# Reading a Minibinder Interface, One Replacement at a Time

The target is a WYL domain-containing protein from Rhodospirillales.

Target sequence: MTWYWWLAVAAAGYGSYALWRRLKKVTADQKALEAAITGSIGRAPDHFYNLTSHSLGPRRILAAYIPERKIYIGEFAEPFDPACFLNPDNVRSWTIQWDNGVDDRGRTFKTRFSLHVAVKSIEEPLVRIDCQNEATAYKMREIFDQALGDREVASLA

Starting binder, 74 residues: SEEKKRKLRILAVKIIINIIRLIKAIVNLYKTIEEYKDKGKEEFSEAFSKRYKIFDSNFARLKNLIYDYHDVLN

In silico complex, binder last:
């Protein structure tokens, strides 16, 4: 009976460590990818995120250009596909979504935050941006508000 | 940065608590195998899915906390 508790401890510990290592790699790759797009386009994005879901899959990025009123969401591949740029003319809305997780006592909590972007496209009308935590989801919504929303001068320090 | 250090301590405590919850969820999944060993496959599948959902939710929460820690650290 007690031996499987030791296996569970090892599994949880190793899983947590592996997750930390993955997050460090994603963060390190983000800096390299941001530098590459800056060199390619000639302008550093105002906000940049590595959206790659796993290390062996295609690299996906988000690059926001707030003064230019556009956000690139798509595969990191040169030349960057113009169809992957979102702008006020091709985006309908963006909203934060989450799943309701449940603990061992049946209590619910928010998890798996994402930003759902409704796009004016029949083939792919929904772009989902998975966020790693609640804070990132709110930051992402603010980036969309500033880049693609109506601009307001009343935002003062 | 004393504020940064305080945030990291609070997050570390939350991470430890949620690692313990994850350990319990893994043990509960294993125990389902023993508890439903001689039951029908539908009964086992239903019980396992419920406990898997709890495990999955706890893992997702732990992932969020680890990311929060990493975000504050960097």
């Amino acid at each position: 009976m007690t031996w499987y508790w030791w296996l569970a401890v090892a599994a949880a510990g190793y899983g947590s460590y592996a997750l930390w290592r993955r997050l460090k790699k994603v963060t390190a790759d983000q800096k390299a990818l941001e530098a590459a797009i800056t060199g390619s386009i000639g302008r550093a994005p105002d906000h940049f995120y590595n959206l790659t879901s796993h290390s062996l899959g295609p690299r996906r990025i988000l690059a926001a250009y707030i003064p230019e009123r556009k956000i690139y969401i798509g595969e990191f591949a040169e030349p960057f596909d113009p169809a992957c740029f979102l702008n006020p003319d091709n985006v309908r809305s963006w909203t934060i979504q989450w799943d309701n997780g449940v603990d061992d006592r049946g209590r619910t909590f928010k998890t798996r935050f994402s930003l759902h972007v409704a796009v004016k496209s029949i083939e792919e009308p929904l772009v989902r941006i998975d966020c790693q935590n609640e804070a990132t989801a709110y930051k992402m919504r603010e980036i969309f508000d500033q880049a693609l929303g109506d601009r307001e001068v009343a935002s003062l320090a | 940065s004393e504020e940064k250090k305080r945030k990291l301590r609070i997050l570390a405590v939350k991470i430890i608590i949620n690692i313990i919850r994850l350990i319990k969820a893994i043990v509960n999944l294993y125990k389902t195998i023993e508890e439903y060993k001689d039951k029908g496959k539908e009964e086992f599948s239903e019980a396992f899915s419920k406990r898997y959902k709890i495990f999955d939710s706890n893992f997702a929460r732990l992932k969020n906390l680890i990311y929060d820690y990493h975000d504050v650290l960097n």

Every structure and every verdict on binding here is computed, resting on a modelled interface score and not on a laboratory measurement.

## The first helix and the N133 corner

What happens when I26V trims a side chain in the middle of the binder's first helix? The variant scores far below the running best, which at this point is the starting design, so I26 stays. In that design, the binder's I26 rests against the target's A8. With valine there, the model no longer settles on a trustworthy pose, so there is no new contact to compare. Valine is slightly smaller and may fill the space less well, but so small a change doesn't explain so large a drop.

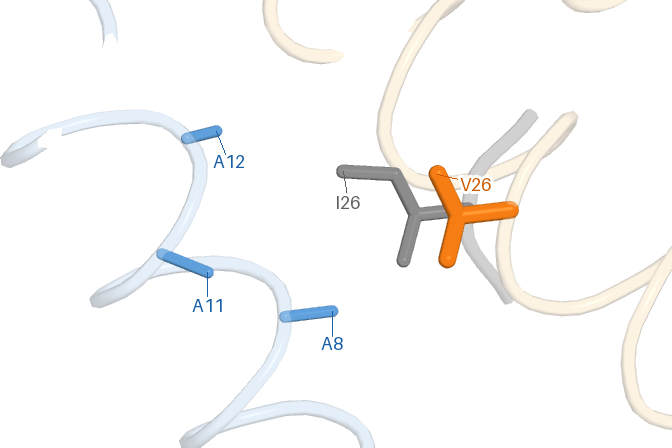
Close-up of I26V near the target's A8, A11 and A12, with the old side chain in gray, the new one in orange and the target's residues in blue. Only one of the repeated predictions is pictured each time, with dashes for its possible hydrogen bonds; the description keeps to bonds found in a majority of the models.

Can three replacements, L22F + A60L + D68N, improve both helices at once? By the model, this variant is much less likely to bind, and none of the three is kept. Yet the contacts hardly move. On the first helix, F22 still touches the target's A12, as L22 did. On the second, L60 still meets the target's T111 and R112, and N68 keeps a hydrogen bond to N133 while losing the closer packing D68 had there. These contacts don't account for the size of the fall, and the trio can't be separated.

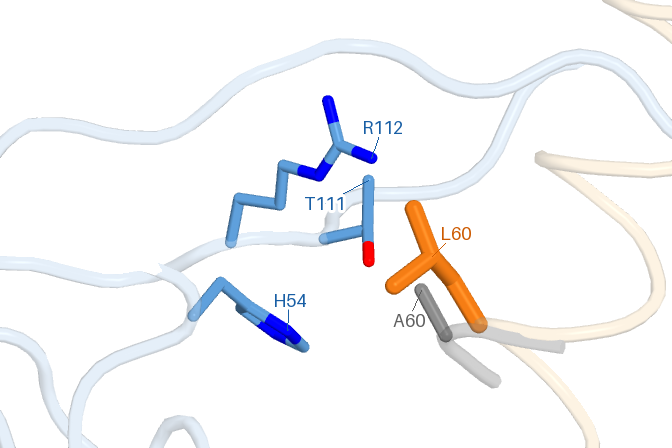
Close-up of A60L, with the target's H54, T111 and R112.

How does the second helix respond to N64S, which swaps one small polar residue for another? It comes out ahead in the prediction, and S64 joins the running best. N64 sits near the target's T111, R112, F113, Q132 and N133 without a firm hold on any of them. S64 settles against N133, and the neighboring I66 picks up the target's L19. The likely benefit is a definite contact where there was only proximity, and since this replacement was made alone, the gain belongs to it.

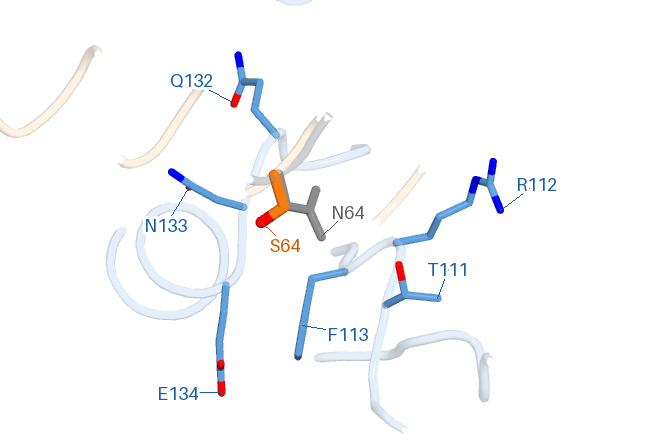
Close-up of N64S, with the target's T111, R112, F113, Q132, N133 and E134.

What if the same stretch of helix takes S64D + Y67I + L73V? The variant falls far behind in the prediction, and the running best keeps S64, Y67 and L73. Before the change, S64 lies against the target's N133, Y67 covers L23, Q132 and N133, and L73 touches W20. Afterward the model offers no pose worth trusting, so the fate of each contact is unknown. Losing the broad aromatic ring at 67 may matter, but the blame is shared among three replacements.

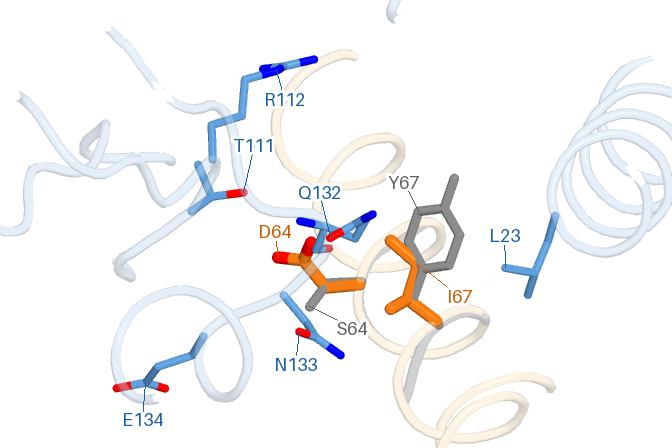
Close-up of Y67I and S64D, the variant laid onto the earlier design's pose, with the target's L23, T111, R112, Q132, N133 and E134.

## Around W5, A12 and L19

Does V27N + F59W + K63R change the outlook? Hardly: it scores about level with the running best, and none of it is carried forward. On the first helix, N27 still touches the target's Y4 and W5. On the second, W59 trades L19 for G15, while R63 keeps L19 but brings its positive charge close to the target's R112. Elsewhere, I26 gains A12 and Y30 gains L7 and A8, but S64 loses N133. Gains and losses may simply offset each other.

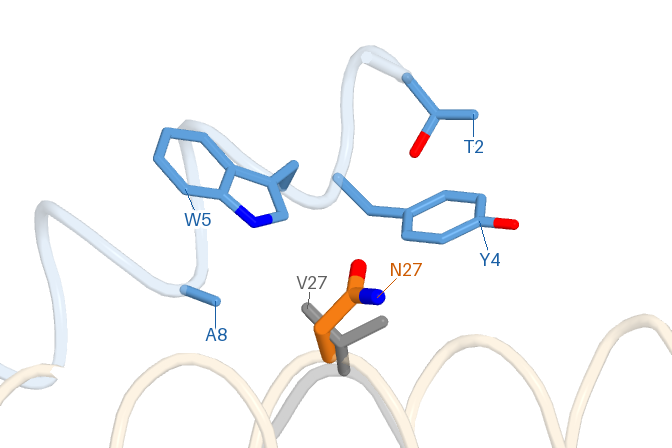
Close-up of V27N, with the target's T2, Y4, W5 and A8.

Would Y30L + F59Y + Y67F, which reshuffles three ring positions, serve the binder better? The model expects it to hurt, so all three original residues stay. L30 keeps the target's Y4 and exchanges W3 for L7. Y59 loses the firm hold F59 had on L19. F67 gains L19 but gives up N133, which S64 also loses. One plausible cost is the hydroxyl added at 59, a polar group facing oily L19, though the three replacements came together.

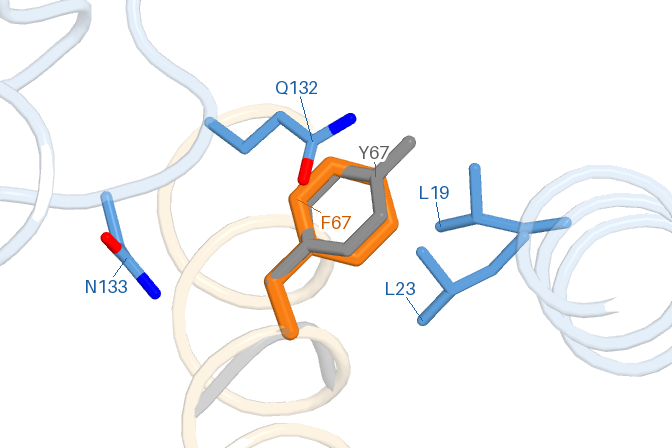
Close-up of Y67F, with the target's L19, L23, Q132 and N133.

What does the first helix make of I19Y + I23M + V27A? This variant scores below the running best, and the helix stays as it was. There is a real gain: Y19 now touches the target's A12, and its side chain hydrogen-bonds to the backbone of G13. But M23 keeps only V9, where I23 also met W5, A8 and A12, and A27 no longer grips Y4 or W5. Alanine is probably too small to fill the space valine held, although its share of the loss can't be isolated.

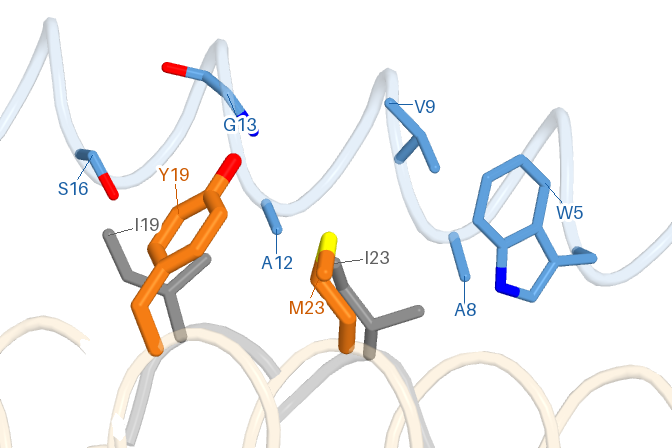
Close-up of I23M and I19Y, with the target's W5, A8, V9, A12, G13 and S16.

And if the replacements are I23T + Y30L + K63E? The variant is more likely to bind, by the model, and all three join S64 in the running best. T23 keeps the target's W5, A8 and V9, letting go only of A12. L30 touches Y4 and L7 in place of W3 and Y4. E63 stays against L19, as K63 did, but with the opposite charge. That reversal may suit a target surface with arginines nearby. I26 also gains A11 and A12, and no single replacement can claim the result.

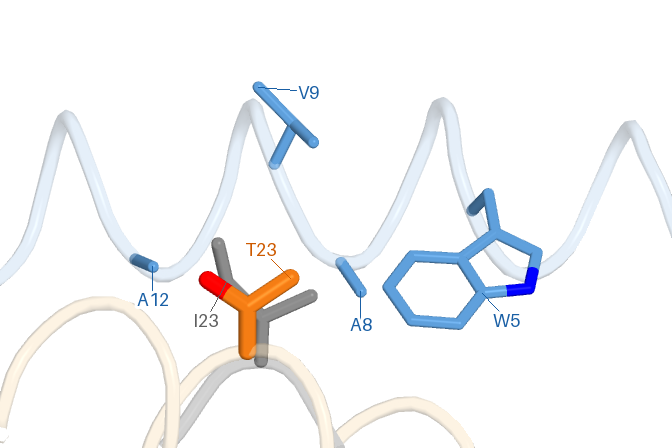
Close-up of I23T, with the target's W5, A8, V9 and A12.

## The strand edge and the loop at N133

Is the charge at position 53, early in the second helix, worth keeping, or does K53M do as well? The methionine variant comes out behind in the prediction, so K53 remains. The lysine side chain hydrogen-bonds to the backbone of the target's N100 and lies against V102. M53 loses the hydrogen bond and is left with only a loose approach to V102. The inference is straightforward: methionine is similarly long, but it lacks the charged group that lysine offers to the strand's backbone.

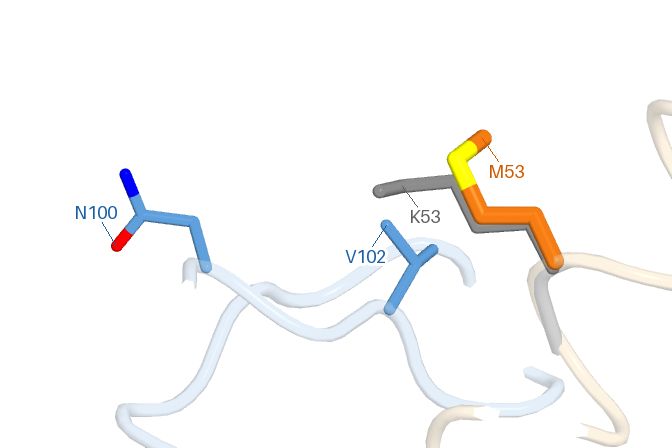
Close-up of K53M, with the target's N100 and V102.

What does D68R do, turning a negative charge into a positive one near the end of the second helix? It is expected to hurt badly, and D68 stays. The aspartate hydrogen-bonds to the target's N133, while R68 finds no lasting partner. The whole pose shifts too: L22 leaves A12, and K53 loses both N100 and V102. A new salt bridge from the binder's E63 to the target's R59 doesn't make up for this in the score. The longer side chain of opposite charge probably can't take aspartate's place.

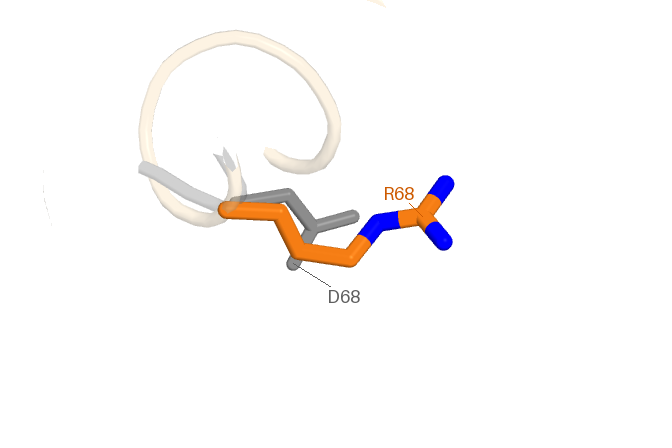
Close-up of D68R, the old binder laid onto the new pose, with no target residue close enough to be drawn.

How does V27I + L30A + Y67F fare, with changes on both helices? It ranks far below the running best, and nothing is adopted. I27 holds the target's W5 and adds A8 but drops Y4. A30 touches nothing steadily, where L30 had met Y4 and L7. F67 keeps L23 and Q132 and loses N133, while T23 loses W5. Alanine's short side chain likely leaves a gap at position 30, but the other two replacements may contribute.

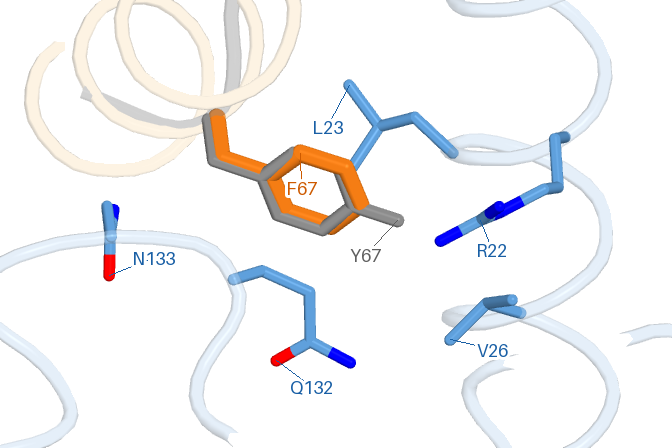
Close-up of Y67F, with the target's R22, L23, V26, Q132 and N133.

Now K31I + E34D + Y67W: does a larger ring at 67, with two changes late in the first helix, pay off? By the model, yes: the variant scores above the running best, and all three are carried forward. W67 keeps the target's L23, Q132 and N133 and adds V26 and T27. I31 still touches Y4, as K31 did. D34 is a local loss, since E34's hydrogen bond and close contact with Y4 both fade. Tryptophan's greater size may explain the wider reach, but the gain belongs to the set.

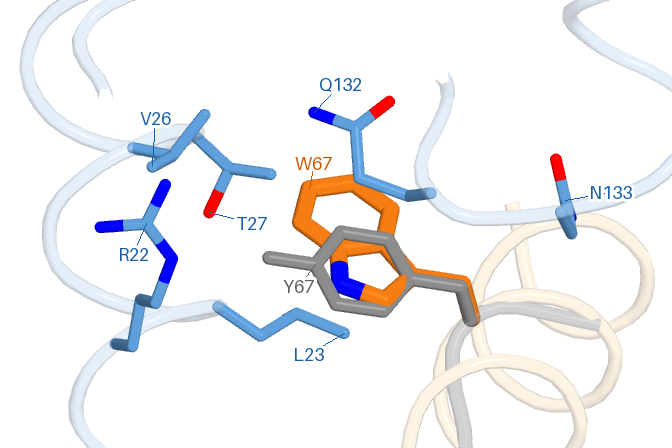
Close-up of Y67W, with the target's R22, L23, V26, T27, Q132 and N133.

## From A12 across to R112

What becomes of the interface under L22F + D56L + A60Q? The prediction drops sharply, and the running best keeps L22, D56 and A60. F22 still rests on the target's A12, so little changes there. The second helix loses more: D56 had formed a salt bridge with the target's R112, while L56 makes no steady contact, and Q60 loses the touch on R112 that A60 had. K53's hydrogen bond to N100 also goes. Leucine has no charge to pair with arginine, a likely part of the cost, though not provably all of it.

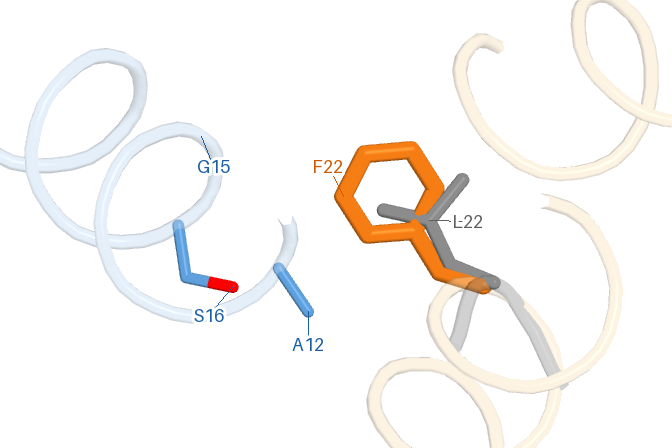
Close-up of L22F, the old binder laid onto the new pose, with the target's A12, G15 and S16.

Can L22M + V27Y + S64H improve on residues that already make contact? The variant comes out ahead, and M22, Y27 and H64 enter the running best. M22 keeps the target's A12. Y27 touches both Y4 and W5, where V27 had only W5. H64 does most to change the contact map: its side chain hydrogen-bonds to the backbone of R112 and Q132 and lies against F113 and N133, where S64 met N133 alone. A larger side chain that is still polar seems to suit this loop, though the three replacements share the credit.

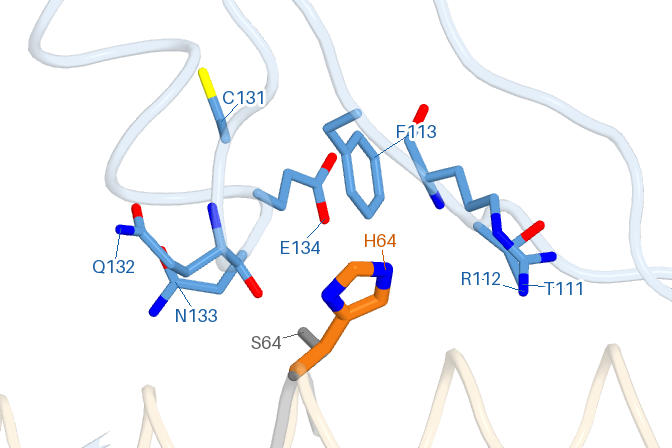
Close-up of S64H, with the target's T111, R112, F113, C131, Q132, N133 and E134.

What about I19H + L30F + D56Q? This one is much less likely to bind, by the model, and I19, L30 and D56 stay. Taken alone, the first helix looks healthy: H19 gains hydrogen bonds to the target's S16 and to the backbone of A12, and F30 keeps Y4, L7 and A8. But Q56 has no steady contact where D56 paired with R112, the pose shifts, and K53 loses N100 and V102. Glutamine's lack of charge is a reasonable suspect, but only one of three.

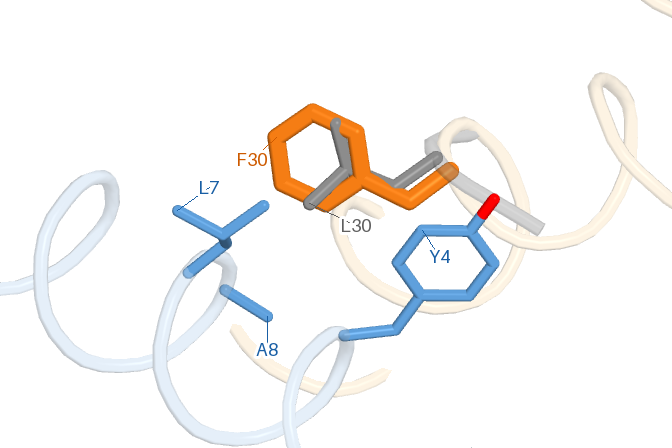
Close-up of L30F, the old binder laid onto the new pose, with the target's Y4, L7 and A8.

Does I26V, the first replacement of all, behave the same way in this much-changed binder? No: here it scores about level with the running best, and I26 is retained. The isoleucine now reaches the target's A8, A11 and A12, while V26 keeps only A8. Losing two contacts without a clear penalty suggests that the surrounding residues now hold the pose better, so the same small trim costs less. That is an inference, as the contacts alone don't settle it.

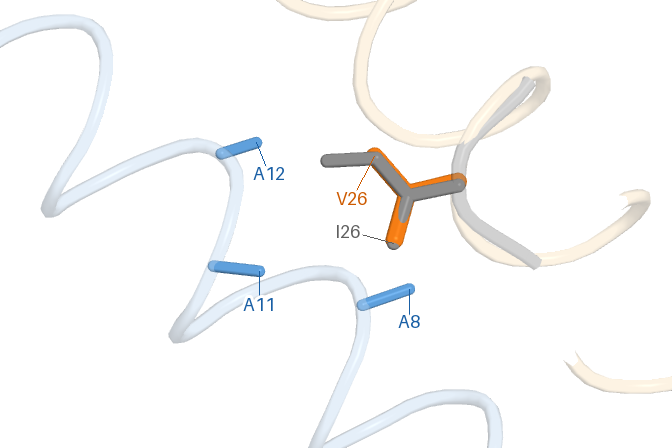
Close-up of I26V in the later design, with the target's A8, A11 and A12.

## The second helix along the strands

How does the binder take K24W + S57V + L62I? Very poorly, according to the score, and none of the three is kept. Beforehand, K24 touches the target's W5, and L62 rests on S16 and L19. S57 meets G101, V102 and F109, and its side chain hydrogen-bonds to the backbone of V102. Afterward no reliable pose emerges. Valine's side chain can't form a hydrogen bond, which may be part of the problem, but the variant doesn't separate the three.

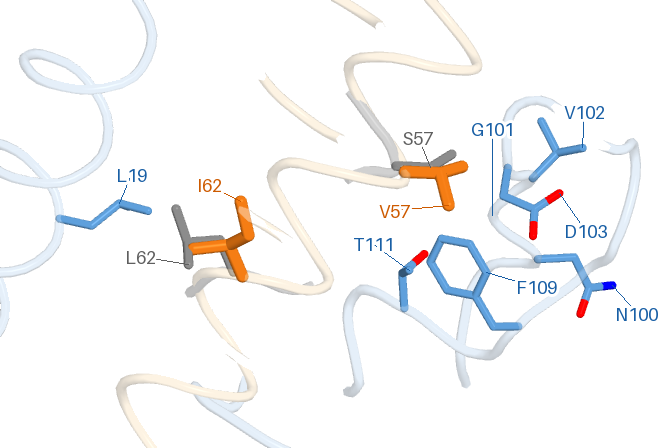
Close-up of S57V and L62I, the variant laid onto the earlier design's pose, with the target's L19, N100, G101, V102, D103, F109 and T111.

Does N58Q, one step along the helix, gain anything from a longer side chain? The score stays about where it was, and N58 remains. Neither residue does much: N58 only comes near the target's F109, and Q58 only comes near D103. The extra length finds no firm partner, which fits the flat result. Position 58 appears to sit at the margin of the interface.

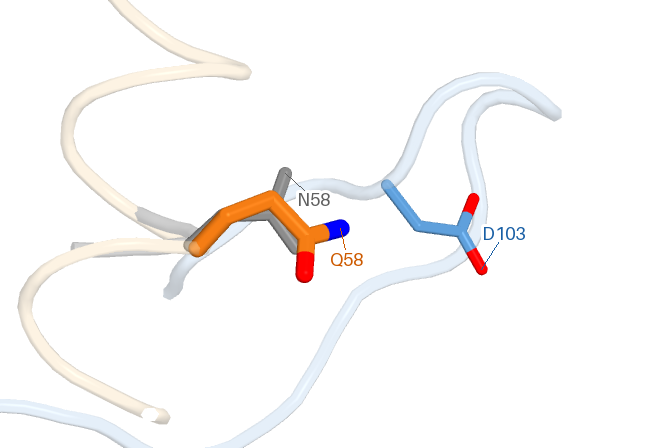
Close-up of N58Q, with the target's D103.

Would an aromatic ring do more than a charge at position 63, as in E63F? The variant falls far behind in the prediction, and E63 is kept. F63 still touches the target's L19 and even adds L56. But the pose shifts: W67 moves onto R59 and F76, and K53 loses its hydrogen bond to N100 along with V102. A bulky, uncharged ring is probably a poor fit here, and the local gain comes at the expense of contacts elsewhere.

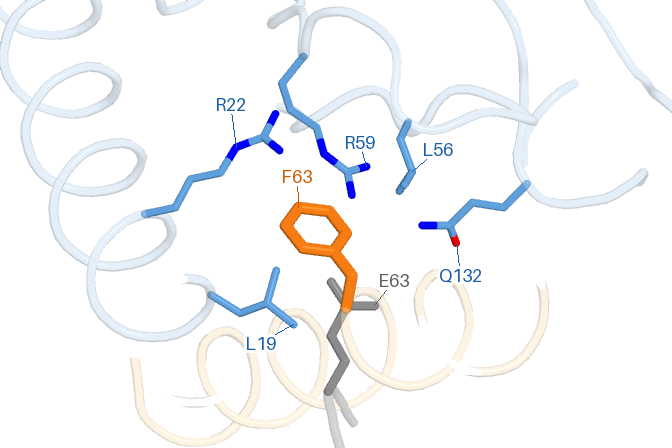
Close-up of E63F, with the target's L19, R22, L56, R59 and Q132.

The overall best is therefore the variant that brought in L22M + V27Y + S64H, on top of the replacements kept before it. Against the start it carries L22M + I23T + V27Y + Y30L + K31I + E34D + K63E + N64H + Y67W, and it is predicted to bind far better.

Best design: SEEKKRKLRILAVKIIINIIRMTKAIYNLLITIDEYKDKGKEEFSEAFSKRYKIFDSNFARLEHLIWDYHDVLN

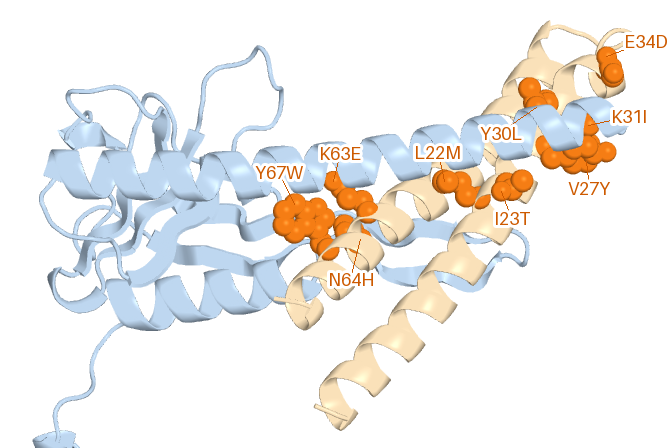
The whole final complex, with the target in pale blue, the binder in pale orange and the side chains that differ from the start as orange spheres.

## What this target wants from a binder

The predictions favor a first helix that lays modest, mostly oily side chains along the target's Y4, W5, A8 and A12. Positions 22, 23, 26, 27 and 30 do this work, with M, T, I, Y and L in the best design. Alanine at 27 or 30 appears only in losing sets, as does phenylalanine at 22. Valine at 26 depends on context: costly in the starting design, neutral later.

On the second helix, the predictions favor specific polar groups. K53 is supported by a variant of its own, and so is D68 over arginine. D56, facing R112, and S57, facing V102, look valuable too, but they were only ever replaced alongside other residues. At 63, glutamate is clearly favored over phenylalanine; its advantage over lysine comes from a set.

Near N133, serine beats asparagine at 64 on its own evidence, and histidine goes further as part of a set. Position 67 seems to want a broad aromatic ring, tryptophan above all, again with shared credit.

What to avoid, by these predictions, is removing a charge or hydrogen bond that already has a partner, or forcing in bulk that shifts the pose. A new local contact is no guarantee of a better score: several losing variants gained one while losing their hold elsewhere.